# Mutating a nanobody against a phytoplasma acyl carrier protein

The target is the acyl carrier protein of Phytoplasma mali, from a family that carries growing fatty acid chains between enzymes. The site is a mostly helical surface with many polar and charged side chains, and the binder is a 118-residue nanobody.

Target sequence: MIFQKIQEFIAEQLSIDKNNIKLESDLKEDLGIDSIDAVGLIIKIEEFFKLEVSDETLQKFKNVKDILEYIQQHVDNYDYLEKK

Starting nanobody: EVQLVESGGGLVQAGGSLRLSCAASGFTVSDYLVGWYRQAPGKQRVVVASISSGGFTNYPDSVKGRFTISRDNAKNTVYLQMNSLKPEDTAVYYCAKLGYYEDEPTHWGQGTQVTVSS

Predicted complex (target, then binder):
């Protein structure tokens, strides 16, 4: 499940409890993600979900929900076709 | 109860345009990823446009530059503007909503037929 994987990657990157990560969690203000953490997180997401996230796109992510919906838009096309 | 109702389909000549509407109820279209899908006879249903809660759109290469998804939050409605239509665009077009915790659409509309004649 996409959301659970995002929680795992954020928790791994920040060494925090994944259960404290919510869809509405602000990446910077609530989770404290800095530029180095953001790059590390995006690399994990790109490798696992087999997608690309440009620097311009990364700068637009504000909360966890933004990451989720980006993956749904790009991975769902691939996974939907593969699964169906 | 979540409902999606498509309208605006019909018969159009190749090169023509149609605008589809997806009237939503039971949820707010700006809170979820909403997509347009199509299913040609004997084929699987495939996505042709999506719009995220934040307004980010995505399209497969087959329709990119010809199709535009948009929404009107005041009317709780999602649109698909289809330009430069081709006979291969002939299909039943469906509007669908994704949830936050599901990897596939949770709710579908009934579909609207689009037929593009040469």
């Amino acid at each position: 499940m996409i959301f659970q994987k995002i929680q795992e990657f954020i928790a791994e990157q920040l060494s925090i409890d994944k259960n404290n990560i919510k869809l509405e969690s602000d990446l910077k203000e609530d989770l404290g993600i800095d530029s180095i953490d953001a790059v590390g997180l995006i690399i994990k997401i790109e490798e696992f979900f087999k997608l690309e996230v440009s620097d311009e796109t990364l700068q637009k992510f504000k909360n966890v929900k933004d990451i989720l919906e980006y993956i749904q838009q790009h991975v769902d096309n691939y996974d939907y076709l593969e699964k169906k | 109860e979540v409902q999606l109702v498509e309208s605006g389909g019909g018969l159009v000549q190749a090169g023509g345009s149609l605008r589809l509407s997806c009237a939503a109820s039971g949820f707010t279209v700006s809170d979820y990823l909403v997509g347009w899908y199509r299913q040609a006879p004997g084929k699987q249903r495939v996505v042709v446009a999506s719009i995220s809660s934040g307004g980010f759109t995505n399209y497969p290469d087959s329709v990119k530059g010809r199709f535009t998804i948009s929404r009107d939050n005041a009317k709780n409605t999602v649109y698909l503007q289809m330009n430069s239509l081709k006979p291969e665009d002939t299909a039943v077009y469906y509007c669908a909503k994704l949830g936050y915790y599901e990897d596939e659409p949770t709710h579908w509309g009934q579909g609207t037929q689009v037929t593009v004649s040469s």

Residues are numbered sequentially along each chain, without an antibody numbering scheme. At the start, the nanobody's CDR2 loop meets target Glu69 and Gln73, CDR1 touches Lys65, Gln72 and Gln73, and CDR3 reaches from Gln72 to the target's N-terminus. All structures and outcomes here are computed predictions, and none was measured.

## Tyr100Gln

This CDR3 mutation is predicted to be tolerated, leaving the starting design in place. Tyrosine lies against target Leu23, Lys65 and Leu68 and hydrogen-bonds to Lys65, while glutamine keeps only Leu23. Nearby hydrogen bonds also change, but the ring appears dispensable despite its contacts.

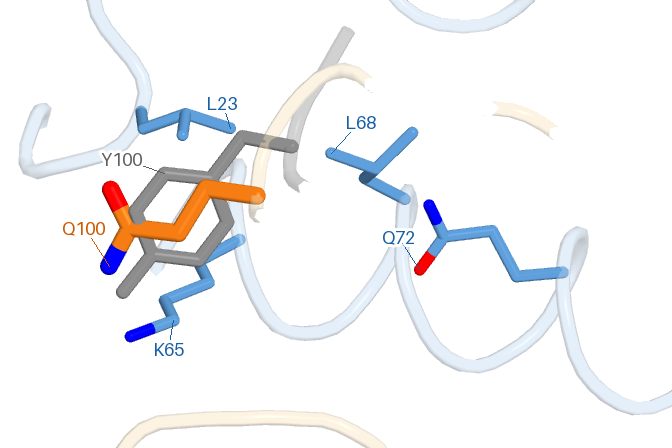
Tyr100Gln near target Leu23, Lys65, Leu68 and Gln72, with the old side chain gray, the new one orange and target residues blue. The close-ups each come from a single predicted structure, whose polar contacts are dashed; the text follows the consensus of the predictions, so the two can differ.

## Leu33Lys

Leu33Lys, in CDR1, ranks far lower. Leucine rests against target Gln72 and Gln73, and with lysine the nanobody cannot be placed reliably. A charge may be costly where the interface shuts out water.

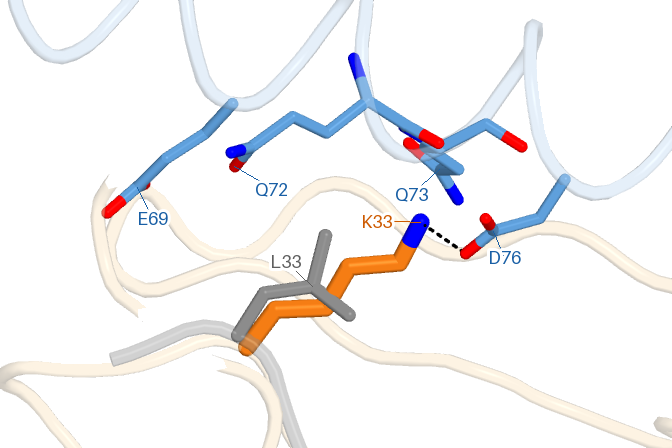
Leu33Lys with target Glu69, Gln72, Gln73 and Asp76.

## Leu98Phe

Leu98Phe, in CDR3, ranks about level with the start and is not kept. Both side chains lean on target Gln72, so extra hydrophobic bulk seems to add little.

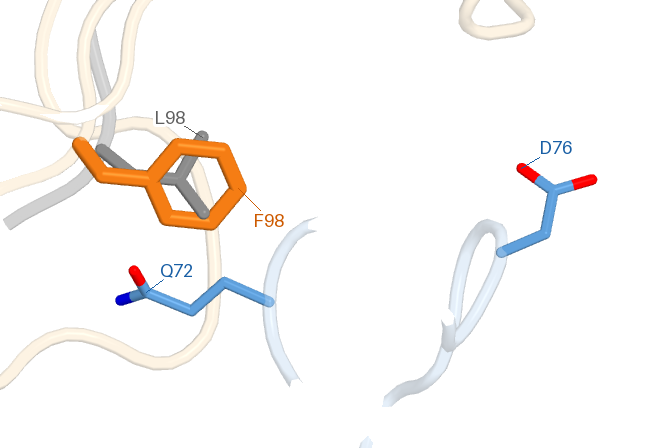
Leu98Phe beside target Gln72 and Asp76.

## Asp103Ala

The Asp103Ala variant is a poorer predicted binder. This CDR3 aspartate touches target Met1 and hydrogen-bonds to the Ile2 backbone, whereas alanine only grazes Ile2 and Asn77. A methyl group cannot accept that bond, which may loosen the loop's hold.

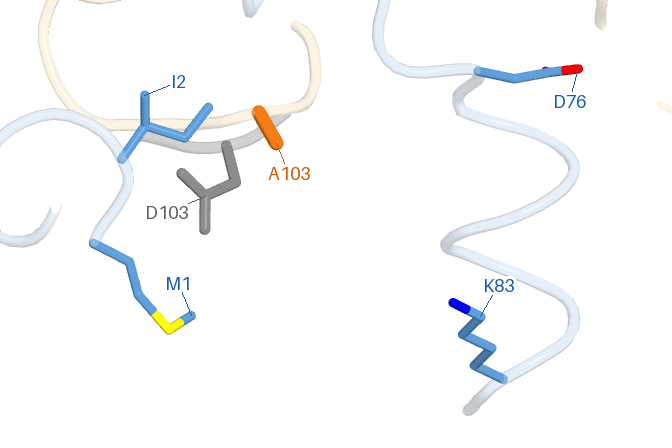
Asp103Ala with target Met1, Ile2, Asp76 and Lys83.

## Asn58Leu + Glu104Asp

Together, these mutations are predicted to be tolerated, and the start remains the best design so far. In CDR2, leucine trades asparagine's hydrogen bond to the target Gln73 backbone for broader packing across Gln73, His74 and Asn77. In CDR3, the shorter aspartate loses the salt bridge to target Lys84. A gain and a loss may cancel, or neither may matter much.

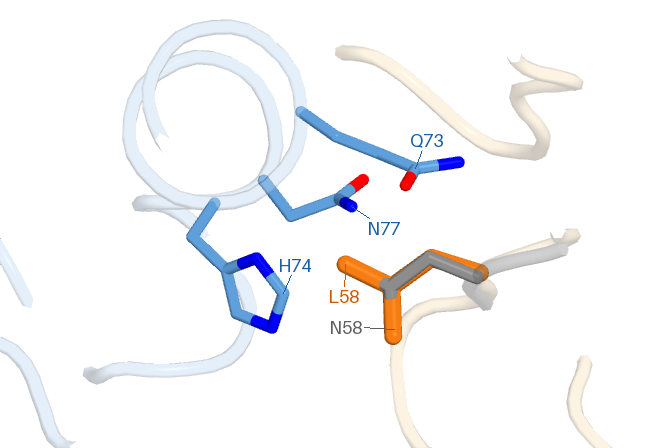
Asn58Leu beside target Gln73, His74 and Asn77.

## Ser50Arg

Ser50Arg is predicted to be severely damaging. The small CDR2 serine hydrogen-bonds to target Gln73, and no convincing complex emerges with arginine, which probably does not fit.

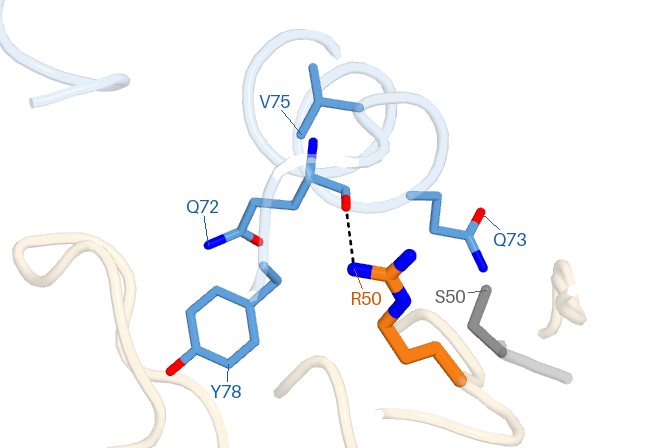
Ser50Arg with target Gln72, Gln73, Val75 and Tyr78.

## Asn58Leu + Leu98Arg

This pair is predicted to bind more tightly and becomes the best design so far. Binder Leu58 covers target Gln73 and His74, while Arg98 keeps the contact with target Gln72 and adds a salt bridge to Asp76. Arginine's long stem and charged tip plausibly suit both jobs, though this variant alone cannot divide the credit.

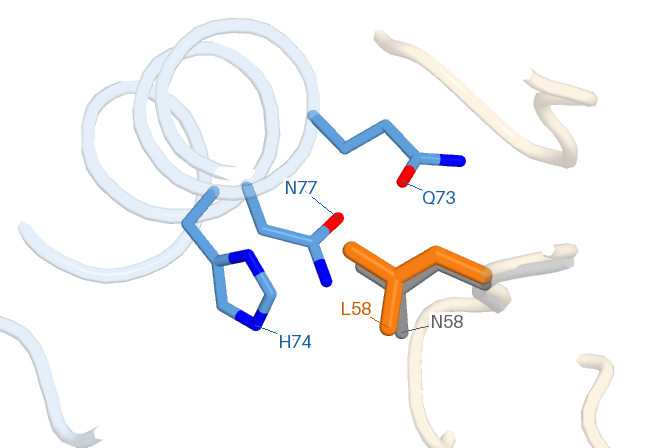
The Asn58Leu half of the pair, with target Gln73, His74 and Asn77.

## Ser53Ile

Added to that double mutant, Ser53Ile ranks far lower. This CDR2 serine hydrogen-bonds to target Glu69 through both backbone and side chain. Isoleucine yields no dependable binding arrangement, perhaps because it puts hydrophobic bulk where the carboxylate had a hydroxyl partner.

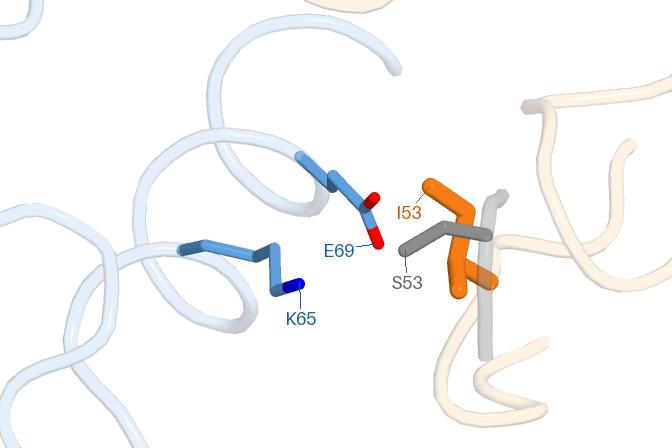
Ser53Ile near target Lys65 and Glu69.

## Gly99Leu

With Gly99Leu in CDR3, the nanobody is predicted to bind more weakly. Glycine's backbone hydrogen bond to target Gln72 passes to binder Tyr100, and leucine hardly reaches Gln72. Binder Tyr37 also loses a hydrogen bond to target Asp76. The added side chain seems to disturb its surroundings without offering useful packing.

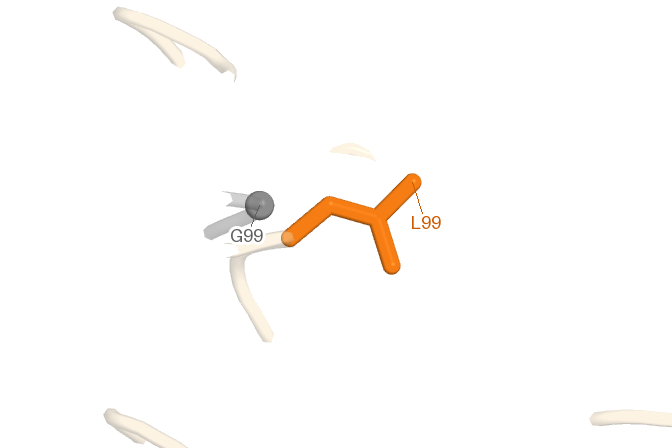
Gly99Leu, with no target residue close enough to draw.

## Tyr100Gly

Tyr100Gly is predicted to be advantageous and is carried forward. The ring's contacts disappear, but the backbones of binder Gly100 and Glu102 now hydrogen-bond to target Gln72 in place of Gly99. Binder Asp103 also bonds to the target Ile2 backbone. Since glutamine also removed the ring without a gain, albeit in the starting design, glycine's flexibility may be what helps the loop settle.

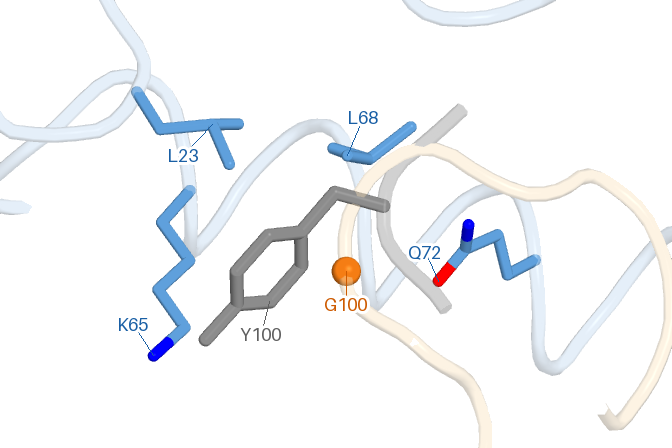
Tyr100Gly with target Leu23, Lys65, Leu68 and Gln72.

## Phe56Glu

Phe56Glu, in CDR2, gives a poorer predicted binder. Phenylalanine nestles against target Lys60 and Phe61 while its backbone bonds to Gln73. With glutamate, the nanobody shifts and the residue merely brushes target Ile36, suggesting that a charge cannot replace this aromatic packing.

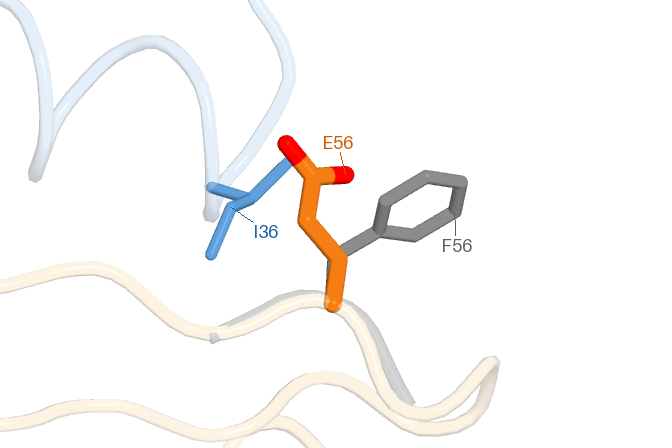
Phe56Glu near target Ile36, with the old binder overlaid on the new pose.

## Thr106Val

Thr106Val ranks higher and becomes the best design so far. It swaps a hydroxyl for a methyl group in CDR3, but neither residue contacts the target steadily, so direct contacts do not explain the gain. The effect may be indirect, as binder Glu102 leaves target Gln72 for Met1 and Ile2, taking over the Ile2 contacts from binder Asp103.

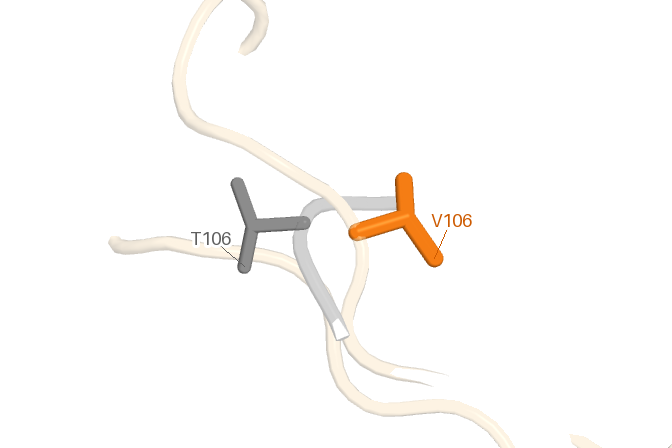
Thr106Val, with no target residue near enough to show.

## Leu58Ile

Leu58Ile is predicted to be damaging. Both isomers touch target Gln73, His74 and Asn77, so the contacts offer no explanation. Isoleucine's branch next to the backbone may fit less comfortably.

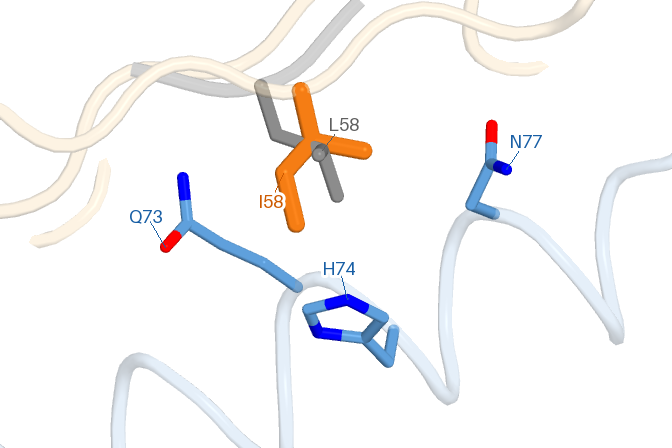
Leu58Ile beside target Gln73, His74 and Asn77.

## Arg98Leu

The Arg98Leu reversion is predicted to bind far more weakly. The salt bridge to target Asp76 and the packing on Gln72 vanish, and the nanobody moves so that leucine meets target Tyr80. This variant isolates the arginine and suggests that it anchors the design, through a charge pairing that neither leucine nor phenylalanine can supply.

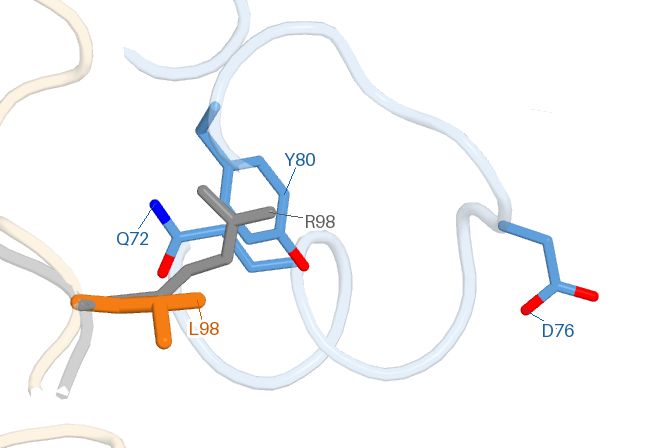
Arg98Leu with target Gln72, Asp76 and Tyr80.

## Ser50Pro

Ser50Pro ranks far below the best design so far. Proline removes the hydroxyl that bonds to target Gln73 and constrains the backbone, and no reliable complex is predicted. Taken with the arginine result, this suggests a need for a small polar residue.

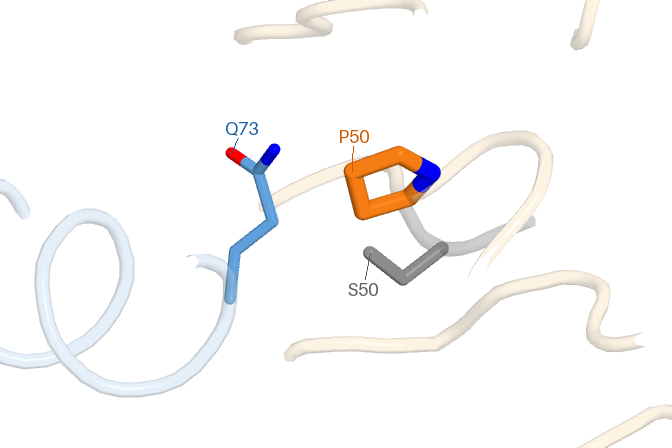
Ser50Pro beside target Gln73.

## Ser53Asp

Ser53Asp makes a much poorer predicted binder. Aspartate keeps the backbone bond to target Glu69 and gains a salt bridge to Lys65, but it loses the side-chain hydrogen bond and brings negative charge close to Asp66 and Glu69. Repulsion probably adds to the loss of the hydroxyl, which isoleucine also lacks.

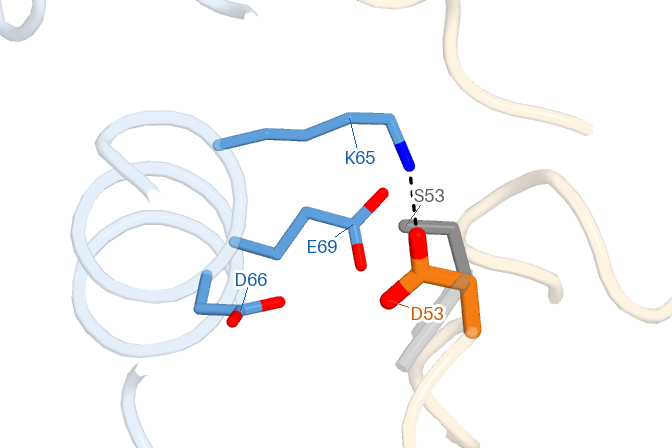
Ser53Asp among target Lys65, Asp66 and Glu69.

## The final design and what the target wants

The best design overall carries Asn58Leu + Leu98Arg + Tyr100Gly + Thr106Val. It ranks far higher than the start, and its interface is predicted with moderate confidence.

Final sequence: EVQLVESGGGLVQAGGSLRLSCAASGFTVSDYLVGWYRQAPGKQRVVVASISSGGFTLYPDSVKGRFTISRDNAKNTVYLQMNSLKPEDTAVYYCAKRGGYEDEPVHWGQGTQVTVSS

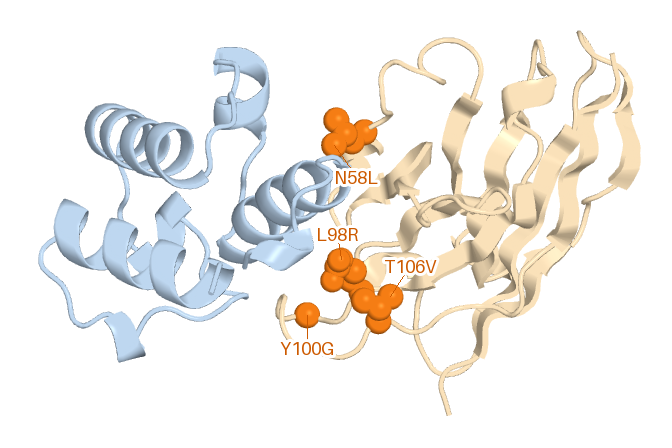
The final complex, with the target pale blue, the binder pale orange and side chains that differ from the start as orange spheres.

The predictions favor a binder that grips the target's helical stretch from Glu69 to Asn77. Serines at binder positions 50 and 53 supply hydrogen bonds to target Gln73 and Glu69, and arginine at 98 pairs with target Asp76. Around them, binder Leu33, Phe56 and Leu58 provide nonpolar packing, with leucine preferred to isoleucine at 58.

In CDR3, the predictions favor glycine at 99 and 100 near target Gln72, aspartate over alanine at 103 by the target's N-terminus, and valine at 106 for less clear reasons. They argue against lysine at 33, glutamate at 56, bulky or rigid replacements for the two serines, and negative charge facing target Asp66 and Glu69.